User: The target is a bacterial NlpC/P60 family protein.

Target sequence: MTAARSGVGGEYKWGSAEFKSWDASGLVAWVYQDQGVQVPRTAPWTVGTRTESPQPGDLVAQDWNPDRNRWEHVGVYVGQGRMVSAVNESTGTREHPVTQTGSDPVYFDILGGQ

Starting antibody Fv, numbered sequentially along each chain: VH: EVQLVESGGGLVQPGGSLRLSCAASGFTVSNNQMSWVRQAPGKGLEWVSVIYVNGHTSYADSVKGRFTISRHNSKNTLYLQMNSLRAEDTAVYYCARFLLRSAVWGQGTTVTVSS VL: DIVMTQSPSFLSASVGDRVTITCRASQGIFTFLAWYQQKPGKAPKLLIYAASKLASGVPSRFSGSGSGTEFTLTISSLQPEDFATYYCQQTDYDLLYTFGQGTKLEIK

Structure prediction before any mutation:
């Protein structure tokens, strides 16, 4: 949670996972690496267990694309219906409502499944 | 204590059908990405199908249109419906769950497609 | 699709030997590679995850290394129970968990 908020204001950079210079999945990879956990860079949800009771630090996955069999946006849940994500090149990294970047979010417990 | 157990394999003629089952214990199937992987006699491992937590599915090209992965949440069971079977579908079929530090495989169930 | 290529396909060795098996990915997968051991009639058993980390209960004679496109599994001193077939698996690209073709390790 704290690590995710530290990235607020960072730029969006496709294919990157460097601090404050990352795309959506790059931010997620960086946040979990800061917690000592290395998740898949492309599809971090694959190692998670879905939860209906999300906790701060859980993965948020949004915008399922059936043609590519993936969620197209991911971020880190920070509680109270809010997440941190690298939104796009013009917006950058923000803490924002989960509903701002998509509907029908799926939440994954990453750390509890180890 | 986490366990997967496959069943439903057998001998079937080309063009026939079989339904494989994979009973899970120690975790909830519908909360996990679940896969079928097969292994033809003397050959390597081949991914067959996946069901994602949201219910969407994907298939290897070799089985697309013939095989259907599904789950029954109250039975905590994964299924593979195999139709229009061909000789090249002869294999041991495993269900599996892949997590960060672990992979759980069933013992496998054997499907033989022969005239 | 990501193609995983193992070498060698067959390896003959004696108890006590050091053995190295190589896996190449057709595109970069960072460190998201797993190694499995499989004995005849049994399901695969996870040995190594994240390229270099030992799975629970795996003897320390097994080690893994590599990143990007090139990876190795090393067995430092072969034991009789290590004669098996070994597979690599990429774990970064979630749509098609892709296995290498396998390396059969036989007693010399």

Reply: All structures and binding effects discussed here are computed, and none has been measured.

User: What does H:asparagine 54 to glutamate do? This CDR-H2 residue rests against the target's Trp71.

Reply: The variant ranks lower than the starting design, which remains the running best. No reliable pose emerges, so the cause is unclear.

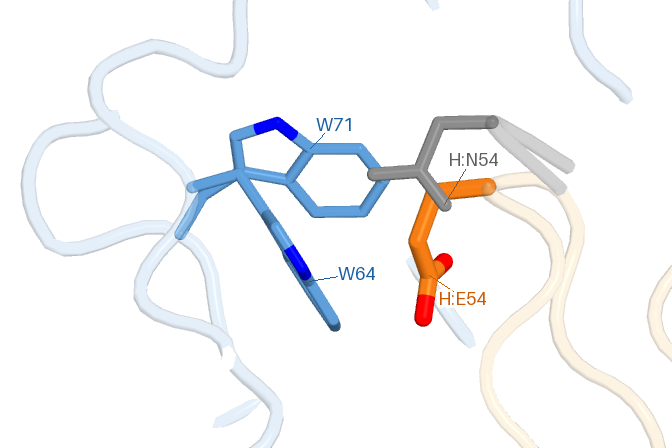
H:Asn54 to glutamate near target Trp64 and Trp71, with the old side chain gray, the new one orange and the target blue. The close-ups each come from a single predicted structure, whose polar contacts are dashed; some don't hold up in repeat predictions, and the text doesn't count them.

User: And L:aspartate 94 to proline, in CDR-L3? The aspartate hydrogen-bonds to target Trp45 and touches Thr46.

Reply: The modelled interface deteriorates, so the aspartate stays. The pose is uncertain, but proline cannot make that side-chain bond, which may matter in this arrangement.

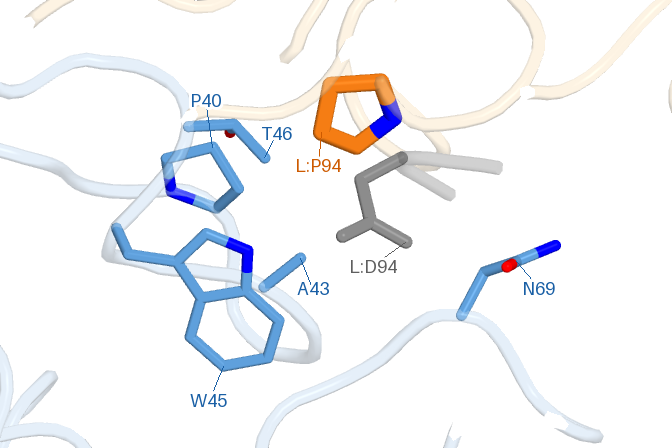
L:Asp94 to proline near target Trp45 and Thr46.

User: H:His56 lies against target Trp64 and hydrogen-bonds to it. What about H:histidine 56 to tyrosine?

Reply: This replacement is predicted to weaken binding and is dropped. With no dependable pose, I can only suggest that the larger ring disturbs the histidine's fit here.

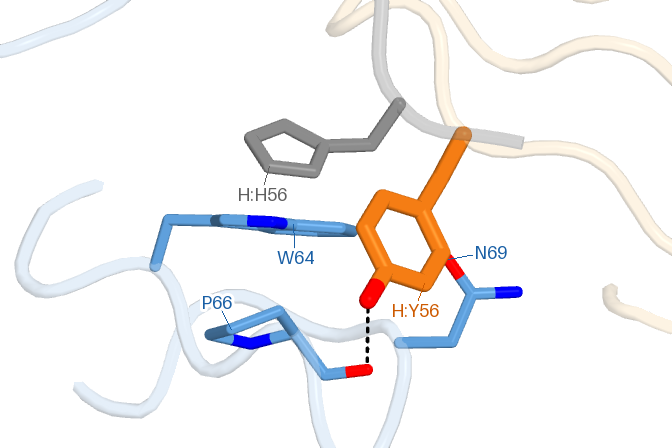
H:His56 to tyrosine near target Trp64, Pro66 and Asn69.

User: Suppose we combine H:asparagine 31 to phenylalanine, H:asparagine 54 to glutamate and L:phenylalanine 32 to methionine.

Reply: In CDR-H1, H:Asn31 touches and hydrogen-bonds to target Arg50, while H:Asn54 meets Trp71. In CDR-L1, L:Phe32 covers the target loop from Gln38 to Arg41.

The variant ranks higher and becomes the running best, with a shifted pose. H:Phe31 keeps the backbone bond to Arg50 and lies against both Arg50 and Glu52. H:Glu54 meets Trp64, and L:Met32 covers Gln38 to Pro40. H:Gln33 gains a bond to the Thr46 backbone, while H:Val53 loses its bond to Arg50. Glutamate ranked lower alone, so its effect seems to depend on context, but no single replacement can take the credit.

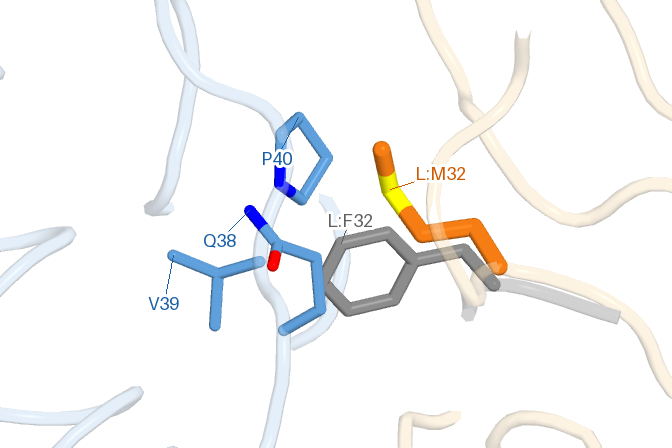
L:Phe32 to methionine beside target Gln38, Val39 and Pro40, with the old binder laid onto the new pose.

User: What about H:phenylalanine 31 to aspartate, H:valine 53 to arginine and H:arginine 97 to glutamine together?

Reply: H:Phe31 contacts target Arg50 and Glu52, H:Val53 sits against Arg50 and Phe108, and H:Arg97 has no lasting target contact.

The modelled interface deteriorates sharply, leaving no trustworthy pose, and the set is discarded. Arginine near Arg50 and aspartate near Glu52 could each meet a like charge, though neither is tested alone.

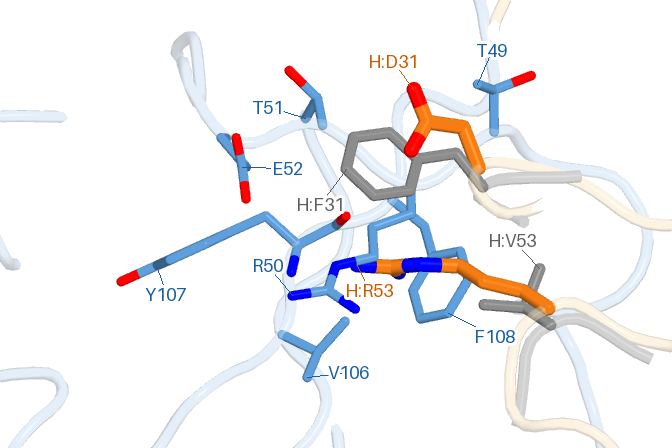
H:Val53 to arginine and H:Phe31 to aspartate near target Arg50, Glu52 and Phe108, with the variant laid onto the earlier pose.

User: In CDR-H3, H:Leu100 touches target Val37, Val47 and Ile110, with a backbone bond to Val47. How does H:leucine 100 to isoleucine fare?

Reply: The ranking is essentially unchanged, so leucine stays. Isoleucine still reaches both valines but loses Ile110 and the backbone bond. The exact shape of this hydrophobic side chain seems to matter little.

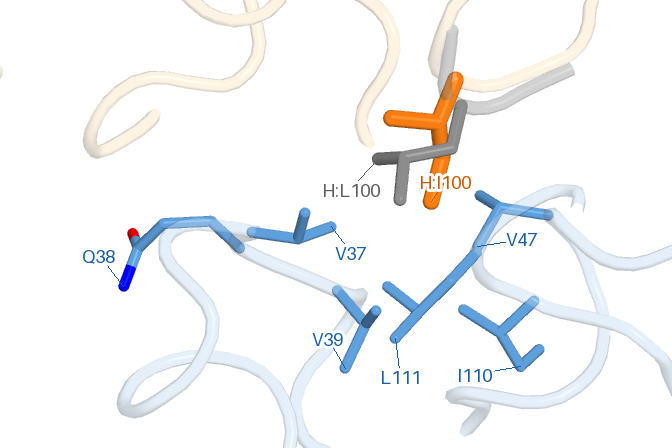
H:Leu100 to isoleucine among target Val37, Val47 and Ile110.

User: In the running best, L:Asp94 hydrogen-bonds to target Thr42. What does L:aspartate 94 to proline do here?

Reply: It is predicted to strengthen binding and joins the running best. Proline makes no persistent target contact, so contacts don't explain the gain. It may stiffen CDR-L3 in a shape that suits the shifted pose, where the aspartate had already lost the Trp45 bond it made at the start.

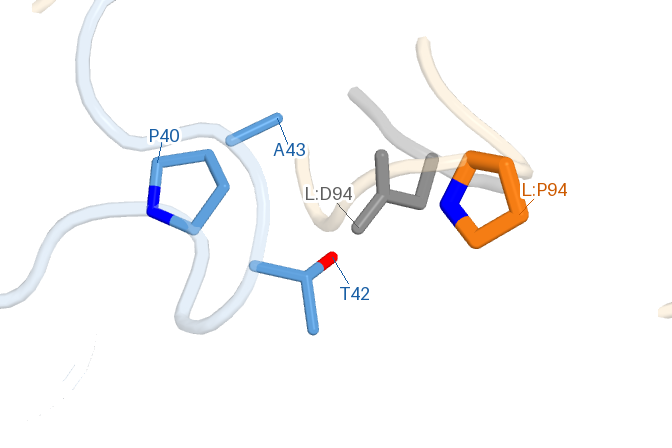
L:Asp94 to proline near target Pro40, Thr42 and Ala43.

User: Consider H:histidine 56 to tyrosine, H:leucine 99 to phenylalanine and L:aspartate 92 to serine.

Reply: H:His56 now touches target Trp64 and Asn69, H:Leu99 in CDR-H3 rests on Gly48, and L:Asp92 only grazes Pro40 and Arg41.

The variant ranks far lower and is set aside. It has no convincing pose, and this result alone cannot show which replacement is responsible.

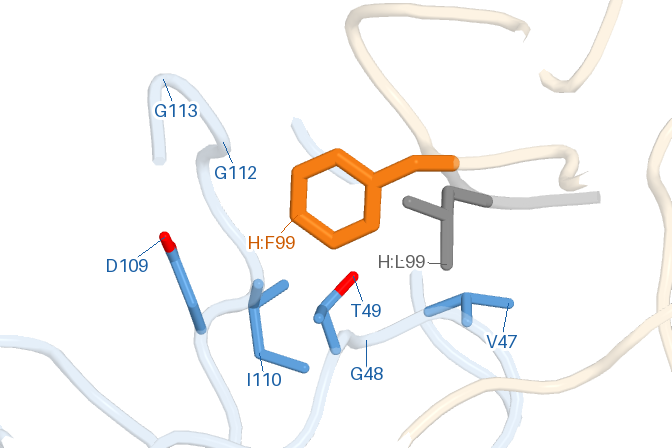
H:Leu99 to phenylalanine near target Val47, Gly48 and Ile110.

User: And H:histidine 56 to tyrosine with L:aspartate 92 to serine and H:leucine 100 to alanine?

Reply: H:His56 and L:Asp92 start from those same contacts, and H:Leu100 meets target Val37, Val47 and Ile110.

The modelled interface improves, and all three enter the running best. H:Tyr56 keeps Trp64 and Asn69, H:Ala100 holds Val47 through packing and the backbone bond, and L:Ser92 has no stable contact. H:Arg101 now reaches Val37, perhaps using room the leucine vacated, and L:Lys53 gains Gly36. The credit belongs to the set, and the comparison casts suspicion on phenylalanine 99 in the previous variant.

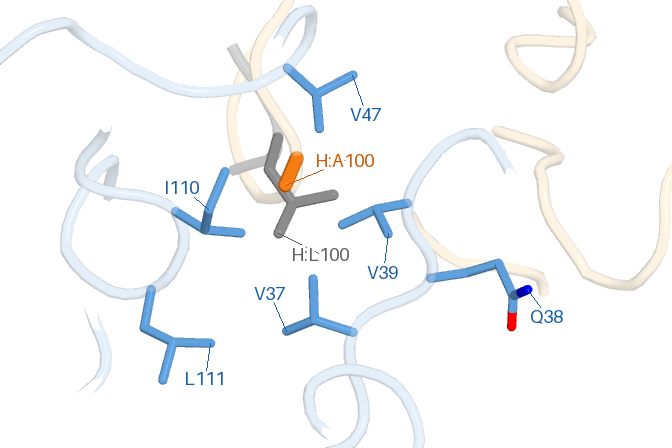
H:Leu100 to alanine near target Val37, Val47 and Ile110.

User: What does H:leucine 99 to phenylalanine do alone, where the leucine rests on target Gly48?

Reply: Predicted binding weakens greatly, so leucine stays. No credible pose is found. Against a glycine, the side chain meets the target's backbone directly, where a rigid ring may fit poorly.

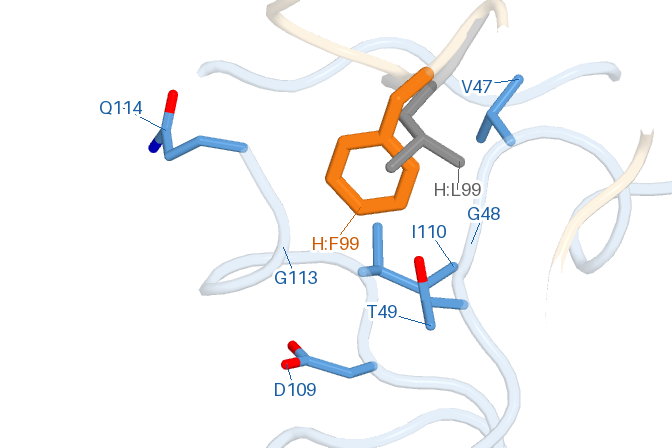
H:Leu99 to phenylalanine near target Gly48, Thr49 and Ile110.

User: At that same Gly48 contact, what about H:leucine 99 to tyrosine?

Reply: The variant ranks far lower and is not kept. Tyrosine touches target Gly48 and Thr49, and both contacts and hydrogen-bonds to the backbone of Asp109, Ile110 and Gly112. These added contacts don't explain the drop, though accommodating the ring may strain the surrounding fit.

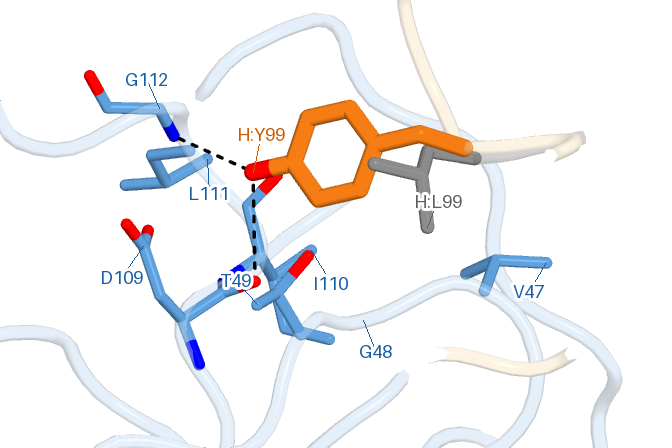
H:Leu99 to tyrosine among target Gly48, Asp109, Ile110 and Gly112.

User: Suppose H:leucine 99 to phenylalanine comes with L:phenylalanine 30 to tryptophan and L:leucine 95 to serine.

Reply: H:Leu99 sits on target Gly48, L:Phe30 brushes Gln38, and L:Leu95 makes no regular contact.

The modelled interface deteriorates markedly, and the running best stands. H:Phe99 leaves Gly48 for Val47 and Gly113, while both light-chain positions stay peripheral. The ring is the likeliest cause, given its effect alone.

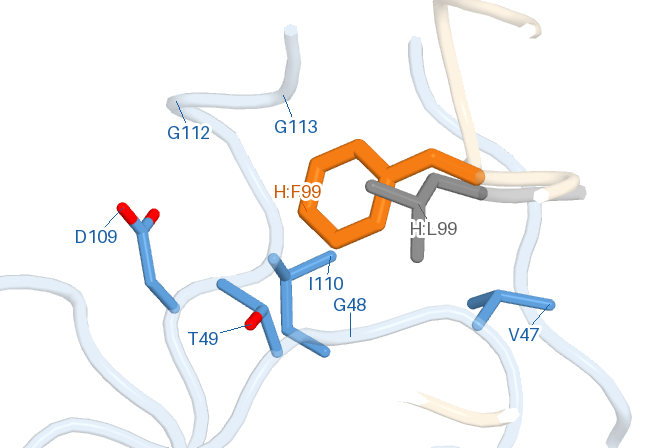
H:Leu99 to phenylalanine near target Val47, Gly48 and Gly113.

User: H:Phe31 lies against target Arg50 and Glu52, with a backbone bond to Arg50. What about H:phenylalanine 31 to tyrosine?

Reply: Predicted binding stays about level, and phenylalanine is retained. Tyrosine preserves those contacts and adds a hydrogen bond to Glu52. That bond may only repay the cost of displacing water from the polar groups.

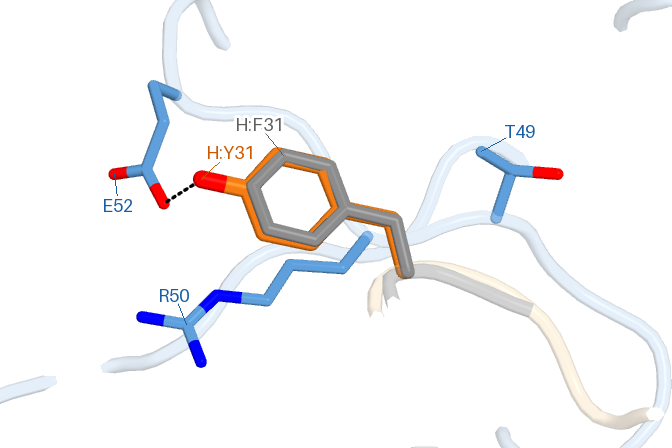
H:Phe31 to tyrosine beside target Arg50 and Glu52.

User: How about H:leucine 99 to phenylalanine with L:lysine 53 to aspartate and L:tyrosine 93 to glutamate?

Reply: H:Leu99 contacts target Gly48, L:Lys53 in CDR-L2 meets Gly36, and L:Tyr93 has no consistent partner.

This variant ranks much lower and is dropped. H:Phe99 moves to Gln114, L:Asp53 scarcely reaches Gly36, and L:Glu93 stays unengaged. H:Arg97 gains a bond to Gly48, but the bonds from H:Gln33 to Thr46 and H:Ala100 to Val47 disappear. The ring may unseat CDR-H3, although the new acidic residues could contribute.

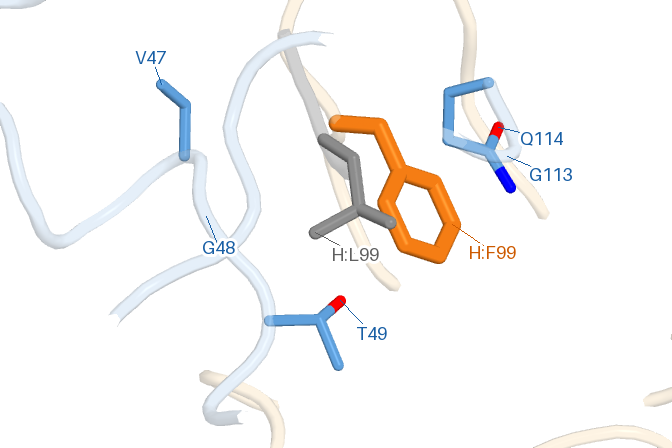
H:Leu99 to phenylalanine near target Gly48, Gly113 and Gln114.

User: What happens with H:tyrosine 56 to glycine, H:arginine 101 to histidine and L:proline 94 to glycine?

Reply: H:Tyr56 covers target Trp64 and Asn69. H:Arg101 touches Val37 and Leu111 and bonds to the Leu111 backbone. L:Pro94 has no lasting contact.

The combination is predicted to weaken binding, so it is not adopted. H:Gly56 loses Trp64, H:His101 turns to hydrogen-bond with Gln114, and L:Gly94 skims Pro40 and Thr46. Lost packing, shorter reach and looser loops could all play a part.

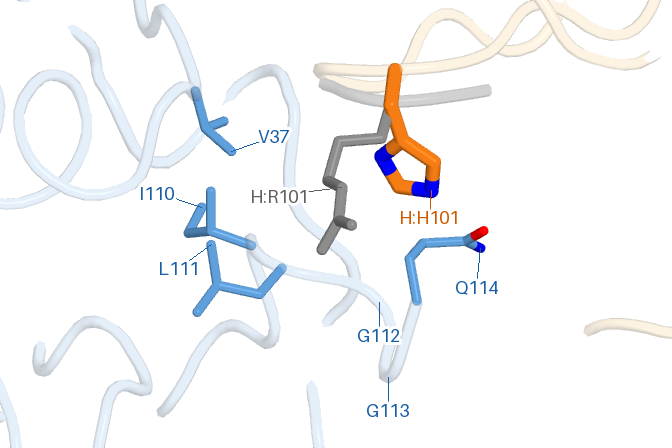
H:Arg101 to histidine near target Val37, Leu111 and Gln114.

User: And H:phenylalanine 31 to isoleucine, H:asparagine 32 to leucine and H:arginine 101 to phenylalanine?

Reply: H:Phe31 meets target Arg50 and Glu52, H:Asn32 hydrogen-bonds to Thr49, and H:Arg101 holds Val37 and Leu111.

The modelled interface deteriorates severely, and none is kept. There is no reliable pose to inspect, but leucine and phenylalanine lack the polar side chains that could maintain the bonds to Thr49 and Leu111.

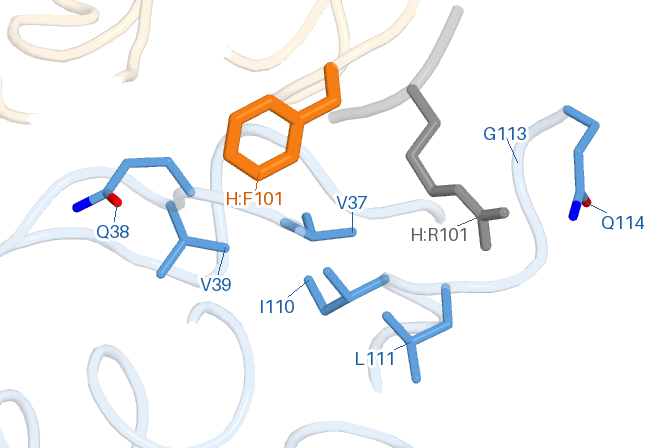
H:Arg101 to phenylalanine near target Val37 and Leu111, with the variant laid onto the earlier pose.

User: Which design is best overall, and what does this target want?

Reply: The best carries H:Phe31, H:Glu54, H:Tyr56, H:Ala100, L:Met32, L:Ser92 and L:Pro94. It ranks far higher than the start and has a confidently predicted interface.

Final sequence: VH: EVQLVESGGGLVQPGGSLRLSCAASGFTVSFNQMSWVRQAPGKGLEWVSVIYVEGYTSYADSVKGRFTISRHNSKNTLYLQMNSLRAEDTAVYYCARFLARSAVWGQGTTVTVSS VL: DIVMTQSPSFLSASVGDRVTITCRASQGIFTMLAWYQQKPGKAPKLLIYAASKLASGVPSRFSGSGSGTEFTLTISSLQPEDFATYYCQQTSYPLLYTFGQGTKLEIK

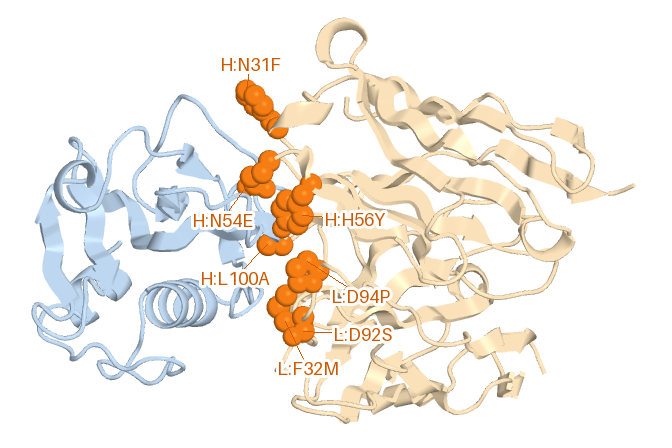
The final complex, with the target pale blue, the binder pale orange and side chains that differ from the start as orange spheres.

The predictions favor an interface carried mainly by the heavy chain, along target Thr46 to Arg50. H:31 suits phenylalanine or tyrosine against Arg50 and Glu52, with H:Val53 beside Phe108 and polar H:Asn32 and H:Gln33 bonding to Thr49 and Thr46. In CDR-H3, they favor leucine at H:99 on Gly48, a backbone bond from H:100 to Val47, for which alanine suffices, and a long arginine at H:101 reaching Leu111.

H:Glu54 and H:Tyr56 cover the patch formed by target Trp64, Asn69 and Trp71, while L:Met32 lies along Gln38 to Pro40 and L:Pro94 may brace its loop. Glutamate 54, tyrosine 56 and proline 94 each ranked lower alone in the starting design, so they are favored only in this setting.

The predictions argue most clearly against phenylalanine or tyrosine at H:99. More tentatively, they disfavor like charges near Arg50 and Glu52, and removing the polar side chains at H:32 and H:101.